Biochemist: The target is D-lyxose/D-mannose isomerase from Escherichia coli O157:H7, possibly just one domain of it: MKRSAINDILGHTRQFFSQHDVHLPPFASFSPAQWQQLDTAAWEEVFDLKLGWDVTAFGRNNFAAHGLTLFTLRNGSAKGMPYVKCYAEKIMHVRDAQVTPMHFHWRKREDIINRGGGNLIVELWNADSNEQTADSDITVVIDGCRQKHTAGSQLRLSPGESICLPPGLYHSFWAEAGFGDVLVGEVSSVNDDDHDNHFLQPLDRYNLIDEDEPAQLVLCNEYRQFR

The starting design is an 84-residue minibinder: SESLINFFGVKNLEEAKDKVRGLIAEYSVEGEDDFDKDLFDKSDEQEKMQFVLLYKHEARPEPTDEFRGQFAAVLKELLEYMNQ

In silico complex, binder last:
Amino acid sequence: MKRSAINDILGHTRQFFSQHDVHLPPFASFSPAQWQQLDTAAWEEVFDLKLGWDVTAFGRNNFAAHGLTLFTLRNGSAKGMPYVKCYAEKIMHVRDAQVTPMHFHWRKREDIINRGGGNLIVELWNADSNEQTADSDITVVIDGCRQKHTAGSQLRLSPGESICLPPGLYHSFWAEAGFGDVLVGEVSSVNDDDHDNHFLQPLDRYNLIDEDEPAQLVLCNEYRQFR
Amino acid sequence: SESLINFFGVKNLEEAKDKVRGLIAEYSVEGEDDFDKDLFDKSDEQEKMQFVLLYKHEARPEPTDEFRGQFAAVLKELLEYMNQ
């Protein structure tokens, strides 16, 4: 992905969040120069837990078709870090028809919430013992209501609706085509995007970046430059 | 238990049990087999299979005795469940 595209994507997402009255912490607006001037020790939690901006095309070349923009507001830690939180929160901008590829989490349990805009479509499969899709019926909880669906069901979540995605449950999601972008909230157990994802088709969680212009904002996987 | 048959890619529950017994024999080690048995027991069948996926993943080729023992312990609890 080009840095110019990432800067543009983040600009549009900040506008989208503002239009939906989503207020981010002040560090969401820090430039690389502003980060460079900060006391590193005071900001260790942000760096260690990878809080902040994330933009991915999942290692592909079509962000509009396969991509995601999100902000991690809070997180807990892996073993051996001093952070005791057992929960995480993200806010996501899912563009019209933009797909997050089919995957499951090894450990993370998450609730995905449509917070506004269009409709979120979620496709679900159980995994088999070989980490492929299984044809067994899906059991999920939607807004506290236990439901059973056939394998490969595509469930629509309108604004205010939510689904609990347990570990090991394959899911893909996108904004319903023609109904606009979706503001999505995620509340979960500890998040680890480096090790906790299993994609049905192998891909890269993070794109390589072509630095065609200076970065306007810093991504959550780029904090090493300030340590 | 159609879910278990599908999960293991076999023809019936007895074949699923046989597969589980084989994996227990392969992964059993002497020592502690610590995992959250209380959570497993309270989990439904779909979630029990998610334990199997996780601990199989943790016990990838050349794991420590700890990870091998944890996977074998999950499989023993699954087999006990399947025999109910």
């Amino acid at each position: 992905m080009k840095r110019s595209a990432i800067n543009d994507i983040l600009g549009h997402t900040r506008q989208f969040f503002s239009q939906h009255d989503v207020h981010l912490p002040p560090f969401a607006s820090f430039s690389p120069a502003q980060w460079q001037q900060l006391d590193t020790a005071a900001w260790e939690e942000v760096f260690d837990l990878k809080l902040g901006w994330d933009v991915t095309a999942f290692g592909r070349n079509n962000f509009a078709a396969h991509g995601l923009t999100l902000f991690t507001l809070r997180n807990g830690s892996a073993k051996g870090m001093p952070y005791v939180k057992c929960y995480a929160e993200k806010i996501m901008h899912v563009r019209d028809a933009q797909v997050t590829p089919m995957h499951f989490h090894w450990r993370k349990r998450e609730d995905i919430i449509n917070r506004g805009g269009g409709n979120l479509i979620v496709e679900l499969w159980n995994a088999d013992s070989n980490e492929q899709t299984a044809d067994s019926d899906i059991t999920v909880v939607i807004d506290g209501c236990r439901q059973k669906h056939t394998a490969g069901s595509q469930l629509r979540l309108s604004p205010g609706e939510s689904i609990c995605l347990p570990p090991g449950l394959y899911h893909s999601f996108w904004a319903e085509a023609g109904f606009g972008d979706v503001l999505v909230g995620e509340v979960s157990s500890v998040n680890d995007d480096d090790h906790d994802n299993h994609f049905l088709q192998p891909l890269d969680r993070y794109n390589l970046i072509d630095e065609d212009e200076p970065a306007q904002l810093v991504l959550c996987n780029e904090y090493r430059q300030f340590r | 238990s159609e879910s278990l048959i599908n999960f293991f890619g076999v023809k019936n529950l007895e074949e699923a049990k046989d597969k589980v017994r084989g994996l227990i024999a392969e992964y059993s080690v002497e020592g502690e087999d610590d995992f959250d048995k209380d959570l497993f027991d309270k989990s439904d069948e779909q979630e029990k299979m998610q334990f199997v996926l996780l601990y199989k993943h943790e016990a990838r080729p050349e794991p420590t005795d700890e990870f091998r023992g944890q996977f074998a312990a999950v499989l023993k609890e699954l087999l006990e469940y399947m025999n109910q």

Where do they meet?

Structural biologist: Mostly on target loops, with some neighbouring strands. All structures and binding effects here are computed predictions, not laboratory measurements. Binder helix 1 lies against the target loop spanning A127 to D135. Binder helix 4 reaches from target N126 and T139, past P167, to W106 and R107. Its E47, E58 and R60 form salt bridges with target R109, R107 and E131, respectively.

Biochemist: The first binder mutant combines F35->I, in a loop, with M82->L, in helix 5. Neither original residue keeps contact with the target. Does binding rise?

Structural biologist: No, predicted binding stays flat. Neither replacement engages the target, although binder L53 now rests against target F104. Both substitutions are dropped.

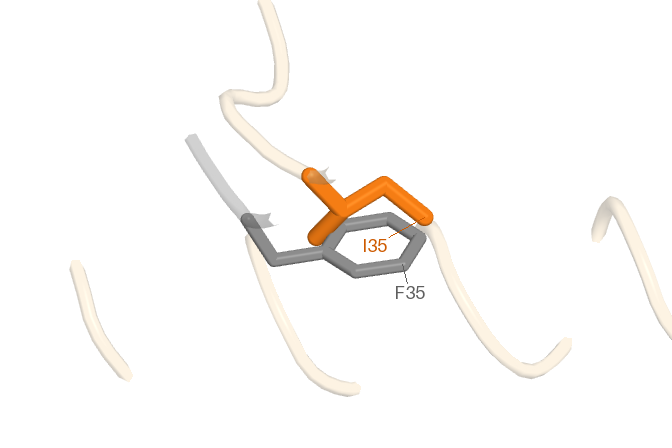
Binder F35->I, with the old side chain gray and the new one orange; target residues, blue in close-ups, are too distant to appear here. Throughout, dashed lines are the polar contacts of just the one model drawn; only those that persist from model to model count as bonds in the text.

Biochemist: Binder K56, in helix 4, hydrogen-bonds to the backbone of target S129. How's binding affected by K56->Q?

Structural biologist: It isn't, really, in the prediction. Glutamine makes the same bond, which suggests that a hydrogen-bond donor suffices without the positive charge. K56 stays.

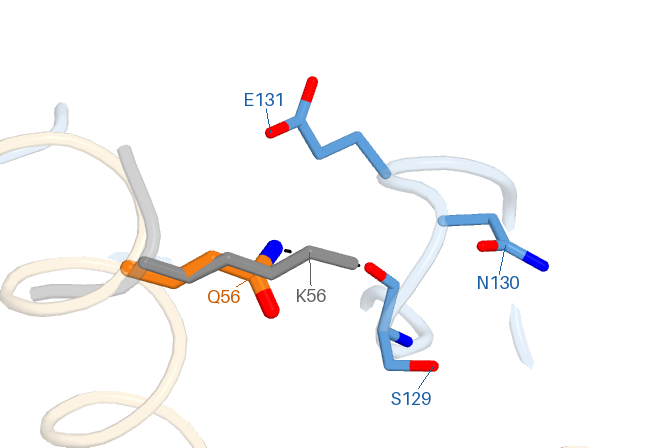
Binder K56->Q beside target S129, N130 and E131.

Biochemist: In helix 1, binder N6 hydrogen-bonds to the backbone of target D135. Would N6->E improve, impair or maintain binding?

Structural biologist: It is predicted to maintain it. The bond disappears and the glutamate sits near the like charge of D135, while binder L53 settles against target S129. That packing may offset a small cost. The substitution is not kept.

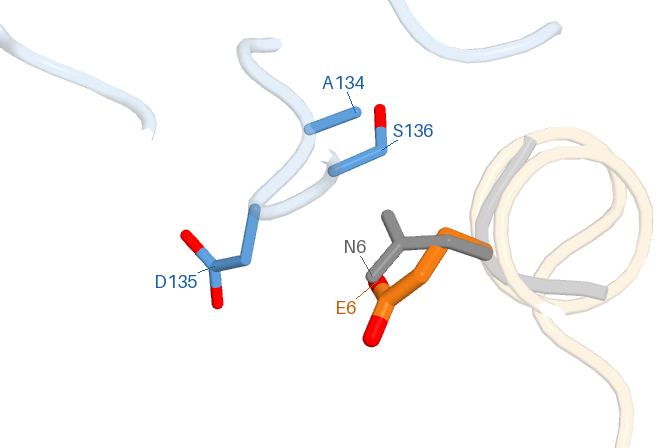
Binder N6->E beside target A134, D135 and S136.

Biochemist: Take that same asparagine and its backbone bond. Is N6->S enhancing, neutral or detrimental for affinity?

Structural biologist: Neutral, as modelled. Serine preserves the bond to target D135, and binder L53 again meets target S129. One small polar residue apparently stands in for another. The starting design remains the best so far.

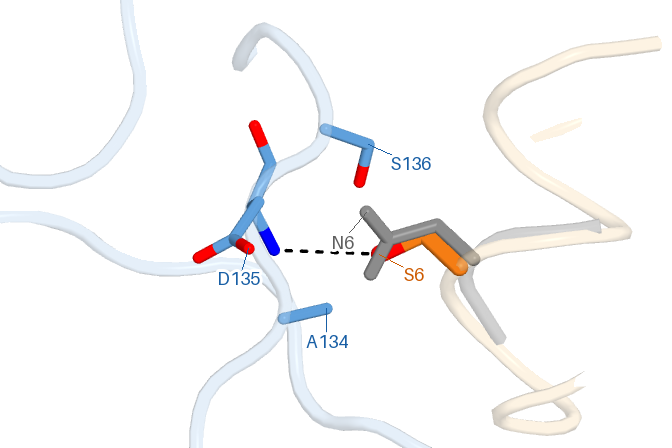
Binder N6->S beside target A134, D135 and S136.

Biochemist: Binder A25, in helix 2, has no lasting target contact. After A25->E, how well does the design bind?

Structural biologist: Better than before, by prediction. The glutamate has no lasting contact either, so the interface doesn't explain the gain. This mutant becomes the best design so far, and we build on it.

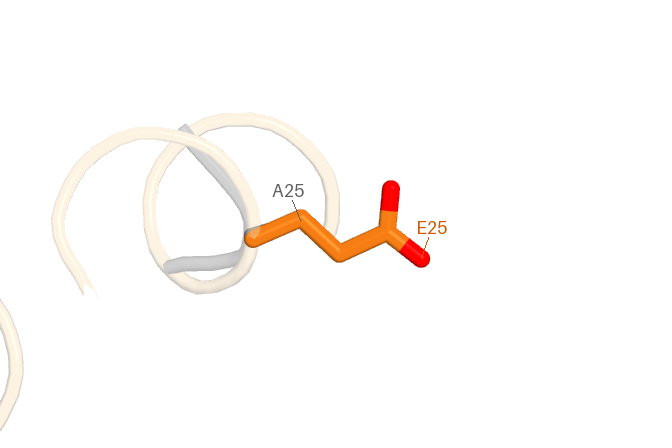
Binder A25->E, with no target residue near enough to show.

Biochemist: Binder K42, in helix 3, also lacks a regular partner on the target. Does K42->G enhance binding?

Structural biologist: No, it probably reduces predicted binding. Glycine gains no partner, and binder E47 loses its salt bridge to target R109. Glycine tends to loosen helices, which might shift the nearby start of helix 4. K42 stays.

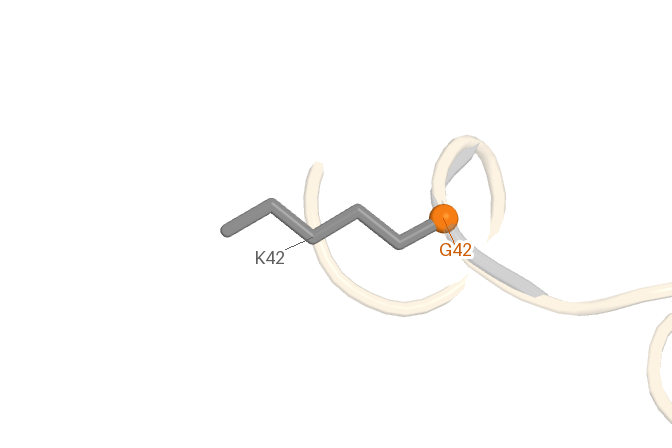
Binder K42->G, with no target residue in range.

Biochemist: In helix 4, binder L54 lies against target W106 and R107, and binder H57 against W106. Does binding rise with L54->D and H57->Y together?

Structural biologist: No, predicted binding falls sharply. The binder can no longer be placed reliably, so there are no new contacts to describe. Putting a carboxylate where leucine covered a tryptophan is plausibly costly, but the larger tyrosine could also fit badly. Neither can be blamed separately, and both are discarded.

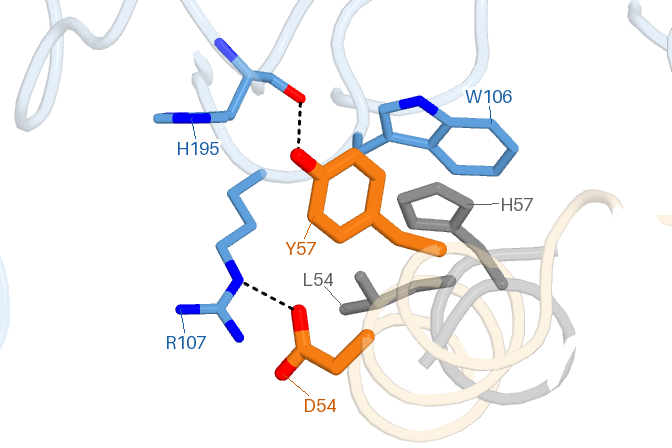
Binder L54->D and H57->Y with target W106, R107 and H195.

Biochemist: Binder Q46, early in helix 4, packs against target N126 and T139 and hydrogen-bonds to the T139 backbone. How's binding affected by Q46->E?

Structural biologist: Computed binding hardly changes. Glutamate only grazes target N126, D137 and T139. Binder D44 loses a salt bridge to target R146, and binder Q50 comes off target P166. These contacts seem individually modest, but nothing is gained, so Q46 stays.

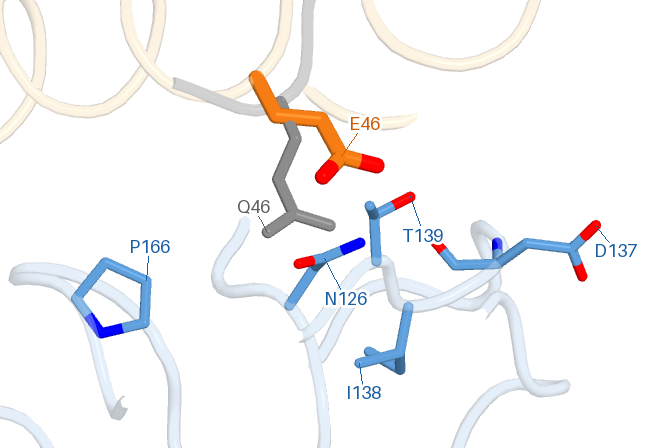
Binder Q46->E among target N126, D137, I138, T139 and P166.

Biochemist: In the best design so far, binder N6 only brushes target D128, D135 and S136, and binder F67, in helix 5, has no stable target contact. What's your estimate for N6->S with F67->H?

Structural biologist: The pair is predicted to improve binding. Serine hydrogen-bonds to the backbone of target D135, while histidine finds no stable partner. N6->S alone is neutral in the starting design, so F67->H or the combination may be responsible, but this background also carries A25->E, which clouds the comparison. Both substitutions are carried forward.

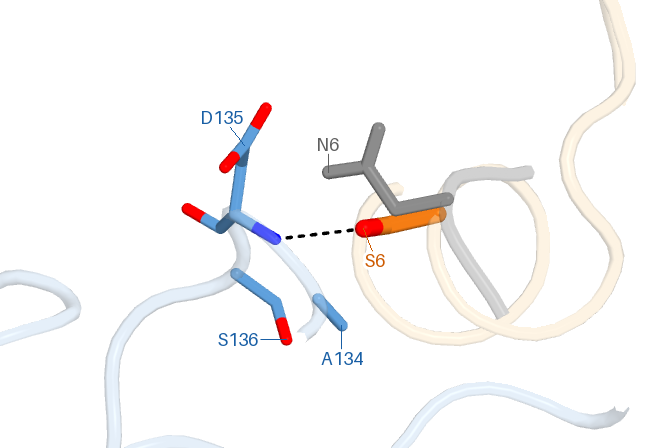
Binder N6->S, from the double mutant, with target A134, D135 and S136.

Biochemist: Binder Q46 still has its packing with target N126 and T139 and its backbone bond. How would you classify Q46->E in this background?

Structural biologist: Neutral again for predicted affinity. Glutamate just skims target N126, D137 and T139, and binder Q50 leaves target P166. The site appears to tolerate losing the amide's hydrogen-bond donor. Glutamine is retained.

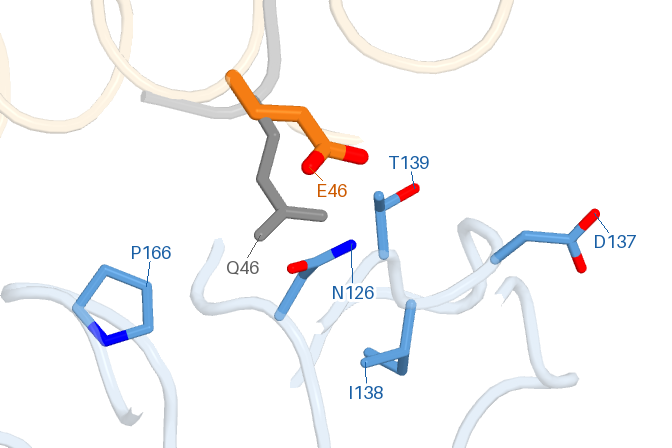
Binder Q46->E with target N126, D137, I138, T139 and P166.

Biochemist: Binder L53, in helix 4, rests on target S129. After L53->E, how well does the design bind?

Structural biologist: Far less well, the prediction says. Glutamate still rests on S129, but close to the negative charge of target E131. Binder K56 gains a salt bridge to E131, and binder Q50 a hydrogen bond to the backbone of target W106. Meanwhile, binder S6 loses its bond to target D135, and binder Q46 loses both its bond and its packing with target T139. Charge repulsion may shift the binder in a way the new bonds cannot repay. L53 stays.

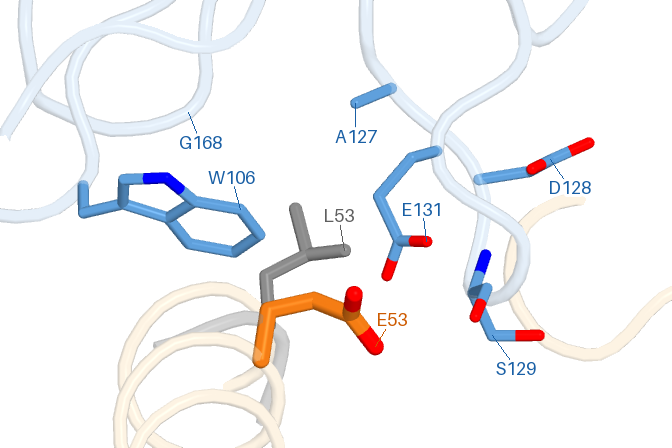
Binder L53->E among target W106, A127, D128, S129, E131 and G168.

Biochemist: Binder loop residues F35 and S43 make no consistent target contact. Does binding rise after F35->I with S43->A?

Structural biologist: No, it is expected to stay level. Neither new residue engages the target, which may be why so little changes, although binder Q46 stops packing against target T139. Neither is adopted.

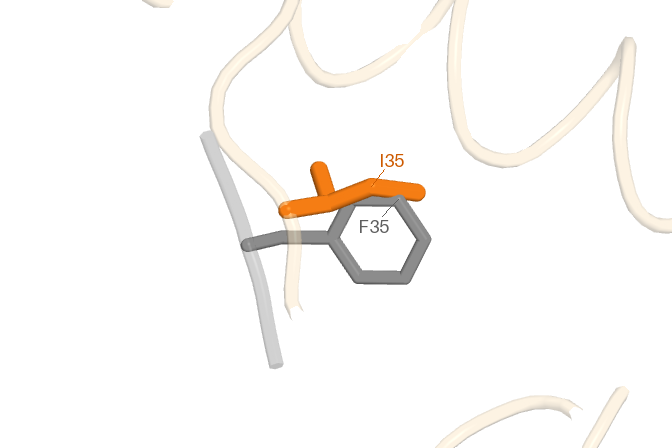
Binder F35->I, with no target residue close enough to draw.

Biochemist: Binder S6 hydrogen-bonds to the backbone of target D135. How's binding affected by S6->D?

Structural biologist: Negatively, as computed. Aspartate bonds to the backbones of target D135 and S136, but also presses against D135, acid beside acid. Binder Q46 and Q50 lose their packing with target T139 and P166, respectively. Glutamate here is tolerated in the starting design, so charge alone is an incomplete explanation. Perhaps the shorter aspartate has less freedom to turn its charge away, or the background matters. Serine stays.

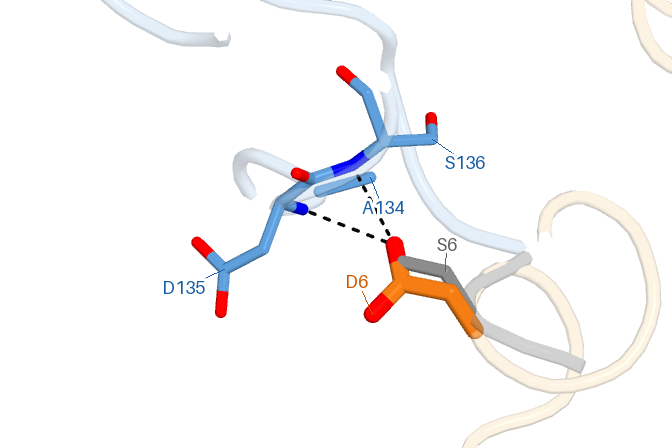
Binder S6->D beside target A134, D135 and S136.

Biochemist: Binder P61, late in helix 4, has no persistent target contact. Would P61->K improve, impair or maintain binding?

Structural biologist: It is predicted to improve it. Lysine has no persistent contact either, and binder Q50 loses its packing with target P166, so the contacts offer no explanation. Replacing proline might relax the local backbone. P61->K joins the best design so far.

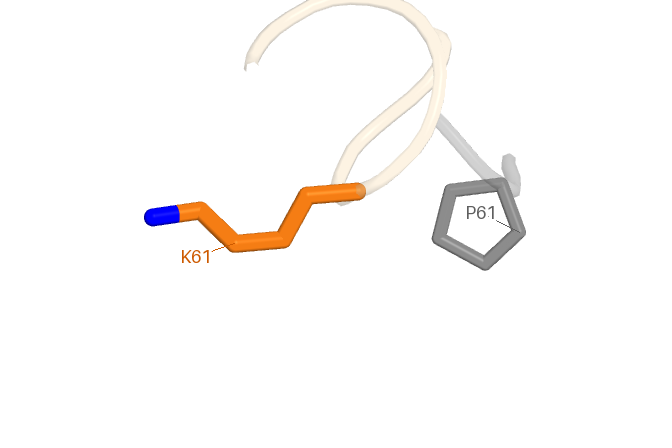
Binder P61->K, with the old binder superimposed on the new pose and no target residue near enough to show.

Biochemist: Binder Y81, in helix 5, has no regular target partner. Is Y81->E enhancing, neutral or detrimental?

Structural biologist: Detrimental to modelled affinity. Glutamate has no partner either, and binder Q50 actually regains target P166. The interface doesn't account for the loss; possibly the aromatic ring supports the binder's own fold. Y81 is kept.

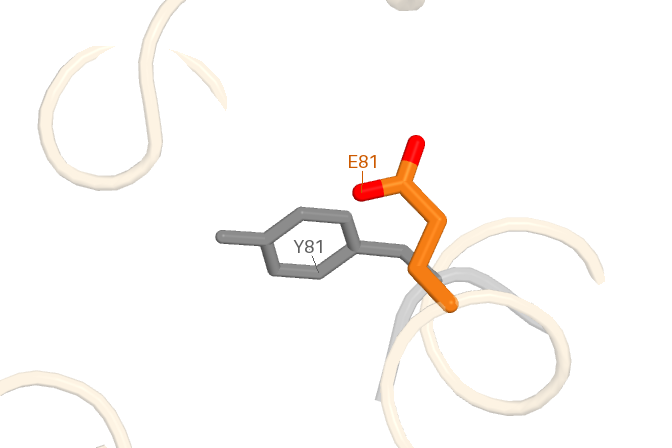
Binder Y81->E, with no target residue in range.

Biochemist: Binder K48 and M49 are in helix 4, but neither stays in touch with the target. After K48->F and M49->R, how well does the design bind?

Structural biologist: About as well as before, by prediction. The arginine grazes target N126. Binder F7 and L53 gain packing with target A127 and S129, respectively, and binder K56 hydrogen-bonds to target N130, but binder Q46 lets go of target N126 and T139. Gains and losses may cancel, and the pair is left out.

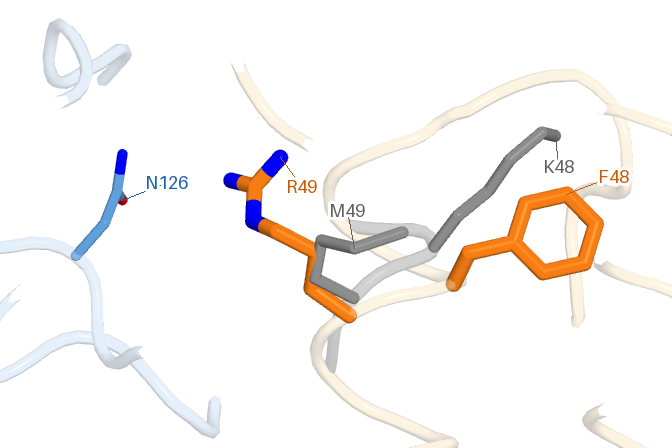
Binder K48->F and M49->R with target N126.

Biochemist: Binder D44, in a loop, forms a salt bridge with target R146. Does D44->W enhance binding?

Structural biologist: No, predicted binding is essentially unaltered. Tryptophan lies across target T139, V141 and R146, and binder F7 picks up target A127. Packing by the broad ring seems to compensate for the lost charge pair. D44 stays.

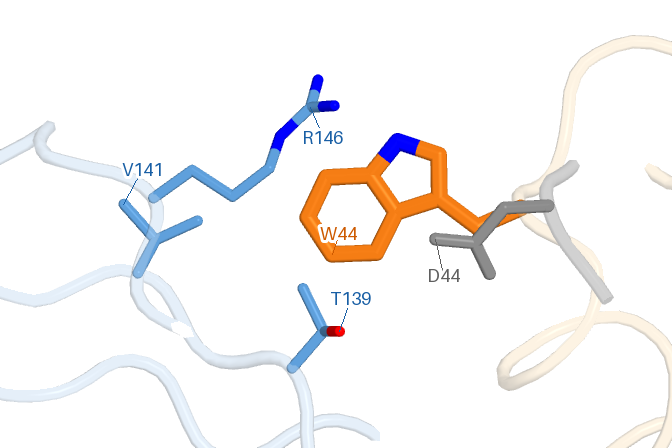
Binder D44->W with target T139, V141 and R146.

Biochemist: Which design is best overall?

Structural biologist: The one carrying N6->S, A25->E, P61->K and F67->H. It is predicted to bind far better than the start, with a confidently modelled interface. Its sequence is: SESLISFFGVKNLEEAKDKVRGLIEEYSVEGEDDFDKDLFDKSDEQEKMQFVLLYKHEARKEPTDEHRGQFAAVLKELLEYMNQ

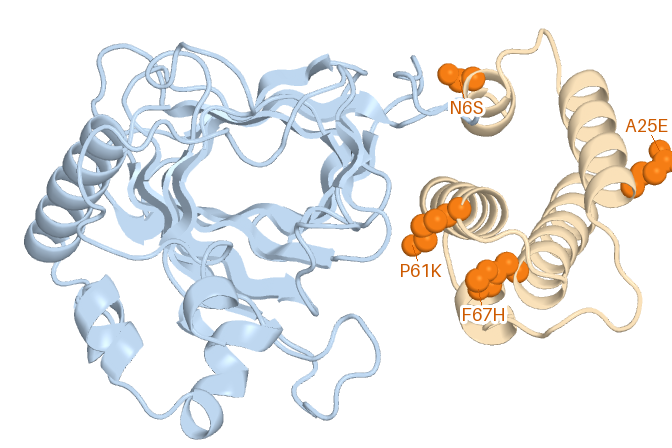
The whole final complex, with the target pale blue, the binder pale orange and the side chains that differ from the start as orange spheres.

Biochemist: So what does this target want from a binder?

Structural biologist: The predictions favor a mostly nonpolar patch on helix 4, flanked by polar contacts. Binder L54 and H57 cover target W106, with L54 also reaching R107 and an uncharged L53 alongside. In helix 1, the aromatic F7 and F8 lie on target S129, with F7 also hydrogen-bonding to it through the backbone, and a small, neutral S6 bonds to the backbone of target D135.

Around these, binder Q46 meets target N126 and T139, Q50 meets target P167, and K56 bonds to target S129. Binder D44, E58 and R60 pair with target R146, R107 and E131, respectively. There is some latitude: tryptophan at binder position 44, glutamate at 46 and glutamine at 56 each leave predicted binding about level. Binder F7, F8, Q50, E58 and R60 are never varied, so their roles rest on modelled contacts alone.

The predictions disfavor acid placed close to the target's acidic loop, as with L53->E and S6->D, and strongly disfavor the combined L54->D and H57->Y at target W106. Binder positions without direct contacts matter too: the predictions favor E25, K61, and H67 together with S6, along with keeping Y81 and probably avoiding glycine at 42.